Biochemist: Our target is an HTH tetR-type domain-containing protein, and its helical site mixes hydrophobic side chains with acidic and basic ones. How does a minibinder cover the greasy surface without burying unpaired charges?

Target: MTGERGERGAYHHGALPEALVAAALEVLDEQGQEKVSVREVARRAGVSAGAPFRHFADRRALLTALADRVLADYACWQEAQVAASDAAGRSGMRALGLGCVRYALRHPRRFELLRSRAFTAVRDPELRDQLEFFDRALTGQVAADQAAGKLRPGDPEVVGLAGQALVYGLAQMIVDGYLPAEKAEELAVRVLDTFGEGVANRPGR

Starting 69-residue binder: SKKLSKESSDKFSAFLDLVANGNPKMRGKSDEEKVKIAEEDESNIRKLHDGLNQKEKIVALVVLLRFSM

The predicted pose of the binder on its target:
């Protein structure tokens, strides 16, 4: 009884909105975001086709709630990556970059959902000032690492952009299947370490 | 002036800080202790995220991806 009841799905997941998002996550992981629909999610959650509309006005609202859940899960993933890597006190940016690449390898469809949502958000004029503030904060974090001696002197905006481009490129290559699946993580580590050696501050220099 | 924006800004900063810098309590802990701390951190991260308004969640998405990239 227990295994079969658990296989029946979201009955034990709490309130209906949470069960619908859990079902949406299953569809995302199995079939991709284009297959996430209010009808399919209702079917998987075992509710009537009309019941989800009390909580999600349309597919866009459902995808937003799904993206919020995936973002929370990604944040948990990244915190764990940073914590696990920190025995030697290495740059948090390396841990975050590698965490992102590993996430794309483990959860490619979740990564694609987050990336597509971020792409739309950066074009939203209501968010412009706040996003520009955080762009400057990212540059400031690189500059702080340079001042602390973790990174060599240089243009912190360019260093930050180079790191972003590299991590994004590696993650997208993984999602697209351009890297050999069995070697992808190892190659990504080596690429990131090559970059890190290029920008690291060296004692006595 | 200080309505929700001040309290929301503090929650947003706490969320980003925990994700980006990790939990210093894990230093020197056994693997079993780290697992327990990670489970508590997961609950805290989800609570902080749930406390964000919609605009803050969208900004957090962009920021976490950019700090990861």
């Amino acid at each position: 009884m227990t295994g079969e009841r658990g296989e029946r799905g979201a009955y034990h997941h709490g309130a209906l909105p949470e069960a619908l998002v859990a079902a949406a996550l299953e569809v995302l992981d199995e079939q991709g975001q284009e297959k996430v629909s209010v009808r399919e999610v209702a079917r998987r959650a075992g509710v009537s086709a009309g019941a989800p509309f009390r909580h999600f006005a349309d597919r866009r609202a459902l995808l937003t709630a799904l993206a919020d859940r995936v973002l929370a899960d990604y944040a948990c993933w990244q915190e764990a990556q940073v914590a696990a890597s920190d025995a030697a006190g290495r740059s948090g940016m390396r841990a975050l970059g590698l965490g992102c690449v590993r996430y794309a390898l483990r959860h490619p469809r979740r990564f694609e959902l987050l990336r597509s949502r971020a792409f739309t958000a950066v074009r939203d004029p209501e968010l412009r000032d706040q996003l520009e503030f955080f762009d400057r904060a990212l540059t400031g974090q690189v500059a702080a690492d340079q001042a602390a001696g973790k990174l060599r002197p240089g243009d912190p905006e360019v260093v930050g952009l180079a790191g972003q481009a590299l991590v994004y490129g590696l993650a997208q290559m993984i999602v697209d299947g351009y890297l050999p699946a069995e070697k992808a993580e190892e190659l990504a580590v080596r690429v990131l370490d090559t970059f890190g050696e290029g920008v690291a501050n060296r004692p006595g220099r | 002036s200080k309505k929700l924006s001040k309290e929301s800004s503090d929650k947003f900063s706490a969320f980003l800080d925990l994700v980006a810098n990790g939990n210093p309590k894990m230093r020197g802990k056994s693997d079993e202790e780290k697992v327990k701390i990670a489970e508590e951190d997961e609950s805290n991260i989800r609570k902080l995220h749930d406390g964000l308004n919609q605009k803050e969640k969208i900004v957090a998405l962009v920021v976490l991806l950019r700090f990861s990239m």

Structural biologist: Binder helix 3 lies along target L71, Y74, L114 and F134, while helices 1 and 2 meet around target A75. All binding effects here are estimated from modeled structures, with no experimental test behind them.

Biochemist: Taking the start as the running best, what do S9K and F67M do?

Structural biologist: That design is predicted to bind better, and both edits carry forward. Position 9, in helix 1, has no steady target contact either way. In helix 3, methionine rests against target L138, as phenylalanine does. Its flexibility may ease the fit, but neither edit is tested alone.

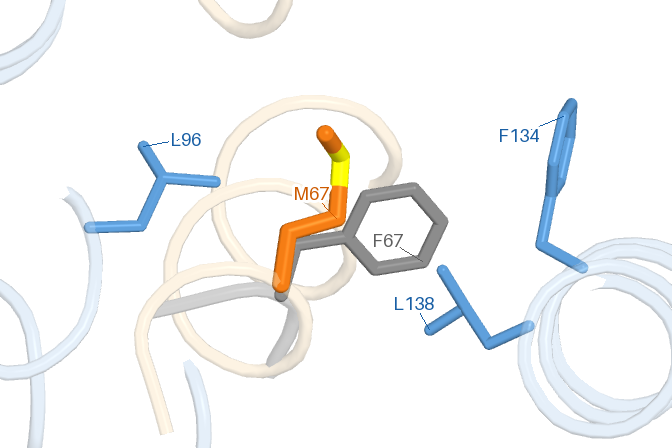
F67M, with the old side chain gray, the new one orange, and target L96, F134 and L138 blue. Only one of the repeated predictions is pictured each time, with dashes for its possible hydrogen bonds; the text follows the consensus of the predictions, so the two can differ.

Biochemist: How about L4I with L61V?

Structural biologist: Predicted binding is about the same, so the running best stands. Loop residue 4 keeps target Q130 but loses F134. In helix 3, the shorter valine loses target R117 yet holds L71, L114 and A118, which may be enough hydrophobic coverage.

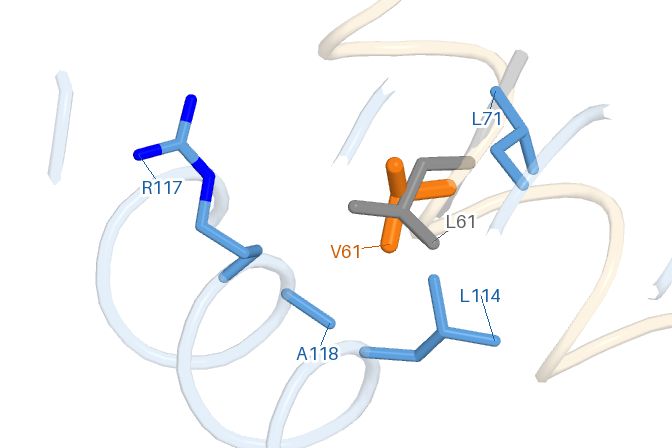
L61V beside target L71, L114, R117 and A118.

Biochemist: And K3I with I45N?

Structural biologist: It is predicted to bind far worse, and is dropped. Loop residue K3 only grazes target Q130, whereas I45, in helix 2, sits against target A75, C76 and E79. A polar amide may suit that patch poorly, but the design has no reliable pose to show new contacts.

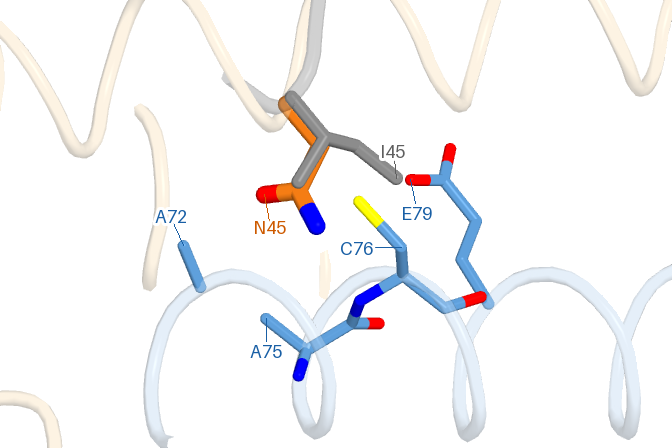
I45N with target A75, C76 and E79.

Biochemist: What comes of N23S and V59I?

Structural biologist: This pair is predicted to bind better and joins the running best. Residue 23, in helix 1, just brushes target E79 either way. In helix 3, isoleucine keeps valine's contacts with target Q130 and F134 and adds L127. The extra carbon plausibly fills space, though the credit belongs to the pair.

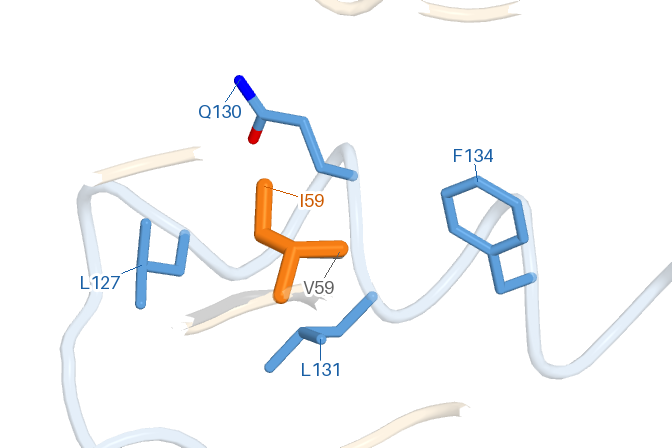
V59I among target L127, Q130, L131 and F134.

Biochemist: What about R27K and Q54E?

Structural biologist: Binding is predicted to change little, and neither is kept. In the loop, lysine loses arginine's salt bridge and hydrogen bond to target D86. In helix 3, glutamate replaces a hydrogen bond to target D68 with a nearby like charge. Both sound costly, so these contacts may contribute little.

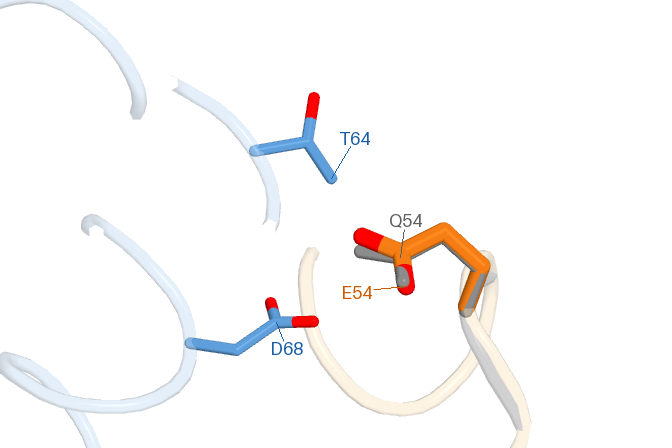
Q54E near target T64 and D68.

Biochemist: And R46Y with M69F?

Structural biologist: The design is predicted to bind worse and is set aside. In helix 2, tyrosine trades arginine's salt bridge with target D73 for a hydrogen bond. At the binder's tail, phenylalanine keeps target Q164 and V167 but exchanges Y168 for G163. Either edit could be responsible.

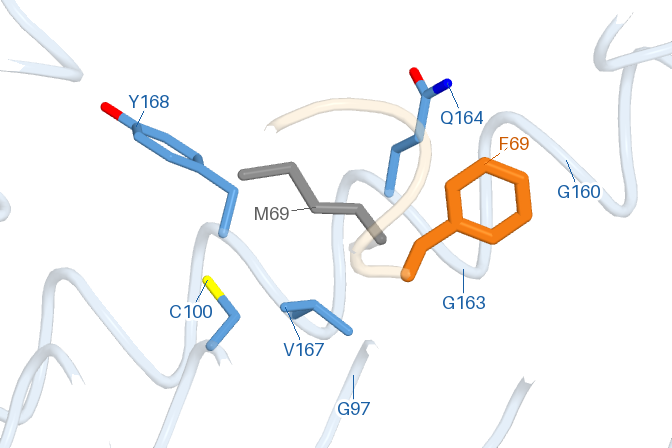
M69F with target G163, Q164, V167 and Y168.

Biochemist: How does M69Y fare alongside A20G?

Structural biologist: It is predicted to bind about as well as the running best, which stays. Glycine, in helix 1, loses a faint contact with target L96. Tyrosine leaves methionine's partners for target M93, V142 and G163, suggesting that the tail can settle in several ways.

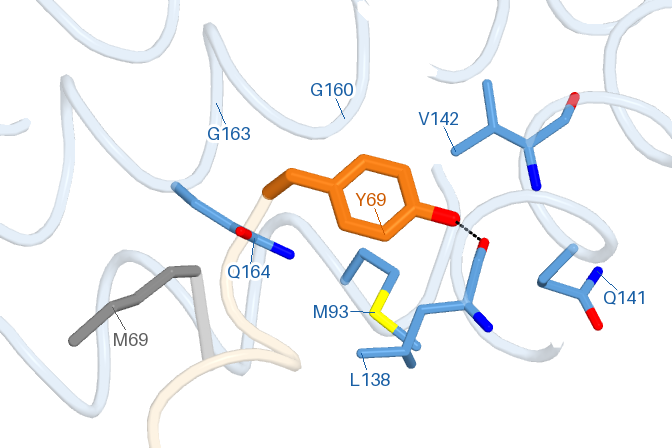
M69Y with target M93, V142, G163 and Q164.

Biochemist: What happens with R27N and Q54S?

Structural biologist: No real change in binding is predicted, so neither carries forward. The shorter side chains lose their bonds to target D86 and D68, respectively, and find no steady replacements. Perhaps water satisfies these polar groups about equally well.

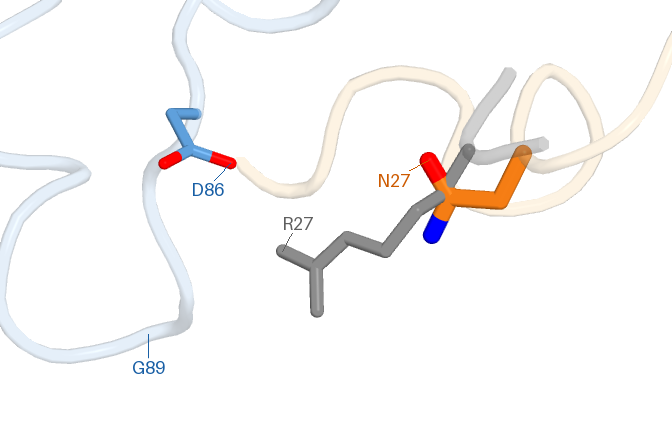
R27N near target D86 and G89.

Biochemist: And R46E with I58S?

Structural biologist: This one is predicted to bind worse, leaving the running best in place. Glutamate loses the salt bridge to target D73 and hardly reaches C76. In helix 3, serine only skims target A121 and L127, as isoleucine does. Both designs lacking R46 suffer, which suggests its charge matters, although each carries another edit.

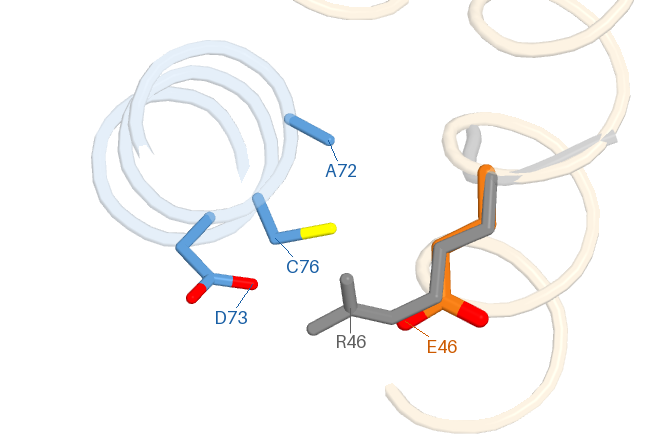
R46E beside target A72, D73 and C76.

Biochemist: What do L64W and L65D do?

Structural biologist: The result is predicted to bind much worse, and both are discarded. These helix 3 leucines share target Y74, with one also touching A75 and the other L114. No dependable pose emerges, so crowding by tryptophan and burial of aspartate's charge are only possible explanations.

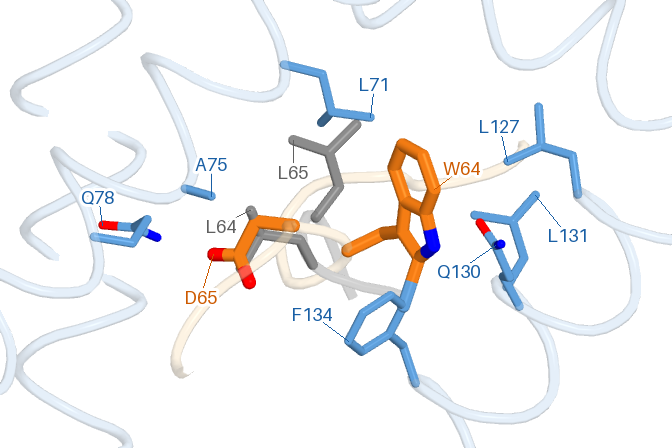
L64W and L65D with target L71, A75, L131 and F134.

Biochemist: How about V62A and L64I?

Structural biologist: That design is predicted to bind worse and is not kept. Alanine retains target L131 but loses A118 and V122, while isoleucine retains target Y74 but loses A75. Thinner packing along helix 3 probably outweighs the contacts gained elsewhere.

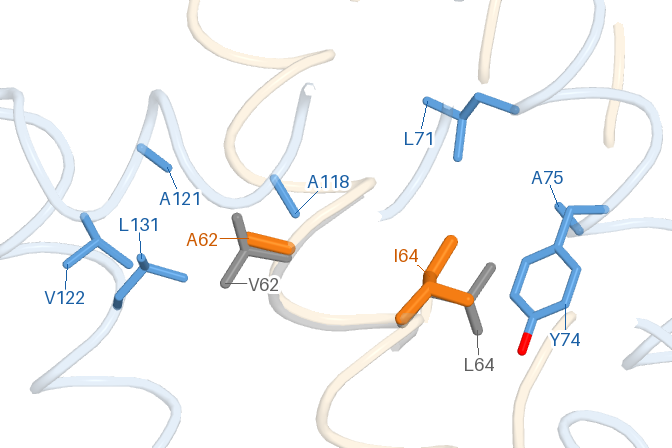
V62A and L64I with target Y74, A75, A118, V122 and L131.

Biochemist: And V19L with L61R?

Structural biologist: It is predicted to bind far worse, so the running best holds. In helix 1, leucine keeps target A75 and adds E79. Arginine forms a salt bridge with target D68, but lies against L71 and L114, close to positive R117. Burying a charge near a like charge may cost more than the bridge repays.

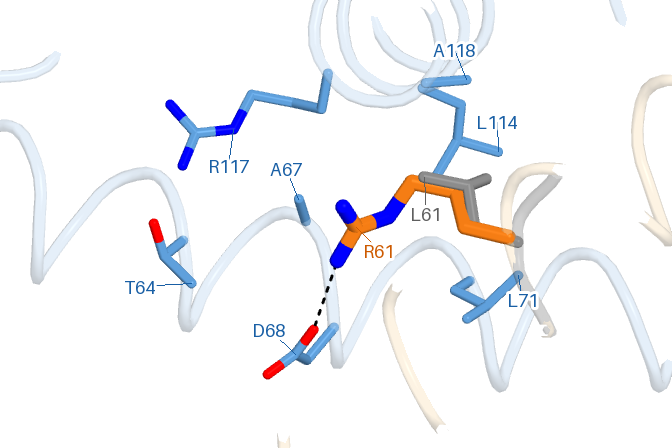
L61R among target D68, L71, L114 and R117.

Biochemist: What about K2R and F15D?

Structural biologist: Much worse binding is predicted, and both are left behind. Loop residue K2 only brushes target D129 and Q130, while F15, in helix 1, covers target A75. Replacing that ring with a charge is the likelier problem, though the pose is too uncertain to tell.

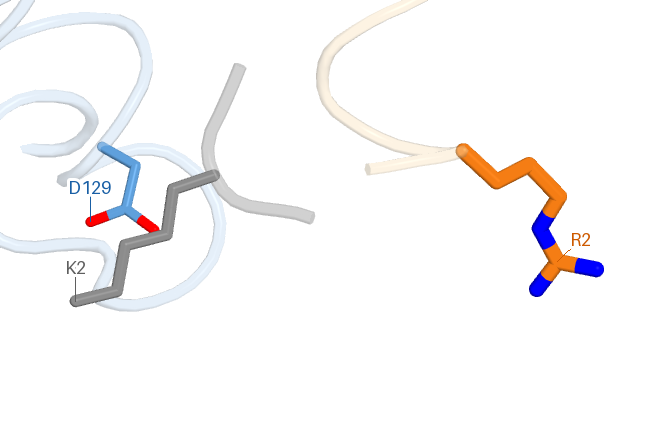
K2R near target D129, with the variant laid onto the earlier design's pose.

Biochemist: What comes of F12I and I58D?

Structural biologist: This design is predicted to bind far better and becomes the running best. Residue 12, in helix 1, touches target F134 either way. Aspartate turns position 58's marginal contacts with target A121 and L127 into a salt bridge with R117. That pairing is an attractive explanation, but F12I may contribute, and binder L16 also gains contact with target F134.

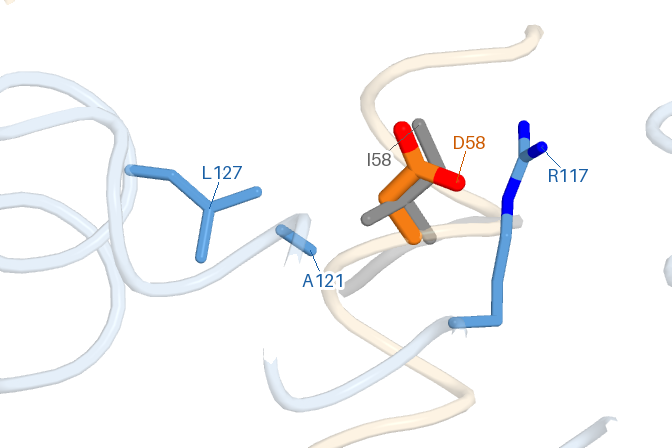
I58D with target R117, A121 and L127.

Biochemist: And D41I with Q54R?

Structural biologist: Predicted binding stays about level, so neither is adopted. In helix 2, isoleucine removes a like charge beside target E79 while still touching it. Arginine reaches target T64 and turns the hydrogen bond with D68 into a salt bridge. These favorable-looking contacts don't explain the lack of gain.

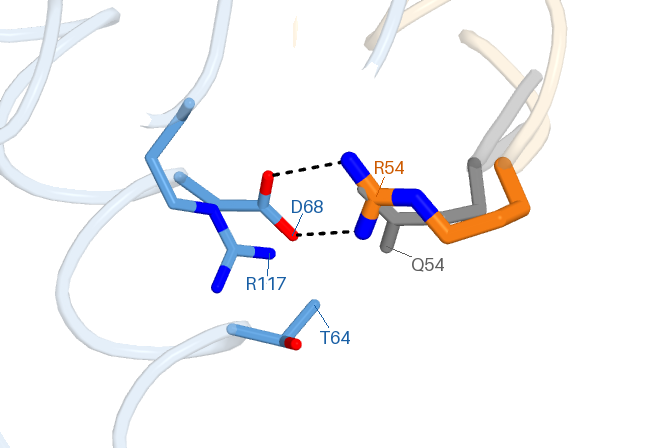
Q54R near target T64, D68 and R117.

Biochemist: Which design is best overall?

Structural biologist: The one carrying S9K, F12I, N23S, I58D, V59I and F67M. It is predicted to bind far better than the start, with a confidently modeled interface.

Its sequence: SKKLSKESKDKISAFLDLVANGSPKMRGKSDEEKVKIAEEDESNIRKLHDGLNQKEKDIALVVLLRMSM

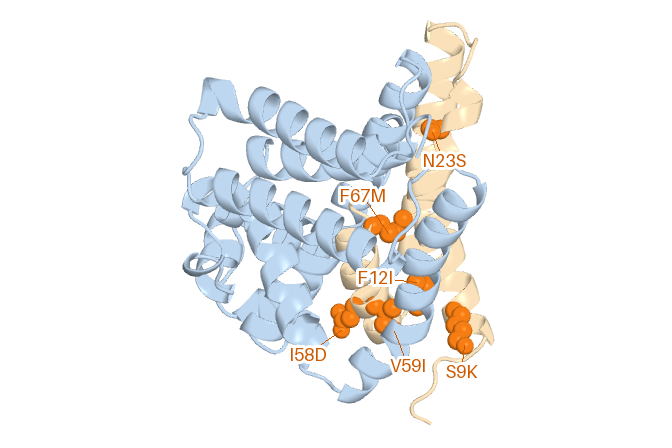
The final complex, with the target pale blue, the binder pale orange and side chains that differ from the start as orange spheres.

Biochemist: So what does this target want from a binder?

Structural biologist: With the caution that edits come in pairs, the predictions favor a hydrophobic face on helix 3: isoleucine at 59, leucine or valine at 61, valine at 62, and leucines at 64 and 65. Binder F15 and I45 add nonpolar cover around target A75, and binder I12 meets target F134. Beside that core, they favor aspartate at 58 facing target R117 and arginine at 46 facing target D73. Binder positions 27 and 54 tolerate several polar side chains, so not every salt bridge pays. The changes to avoid appear to be charges at 15, 61 or 65, a polar residue at 45, loss of arginine at 46, and shrinking 62 or reshaping 64.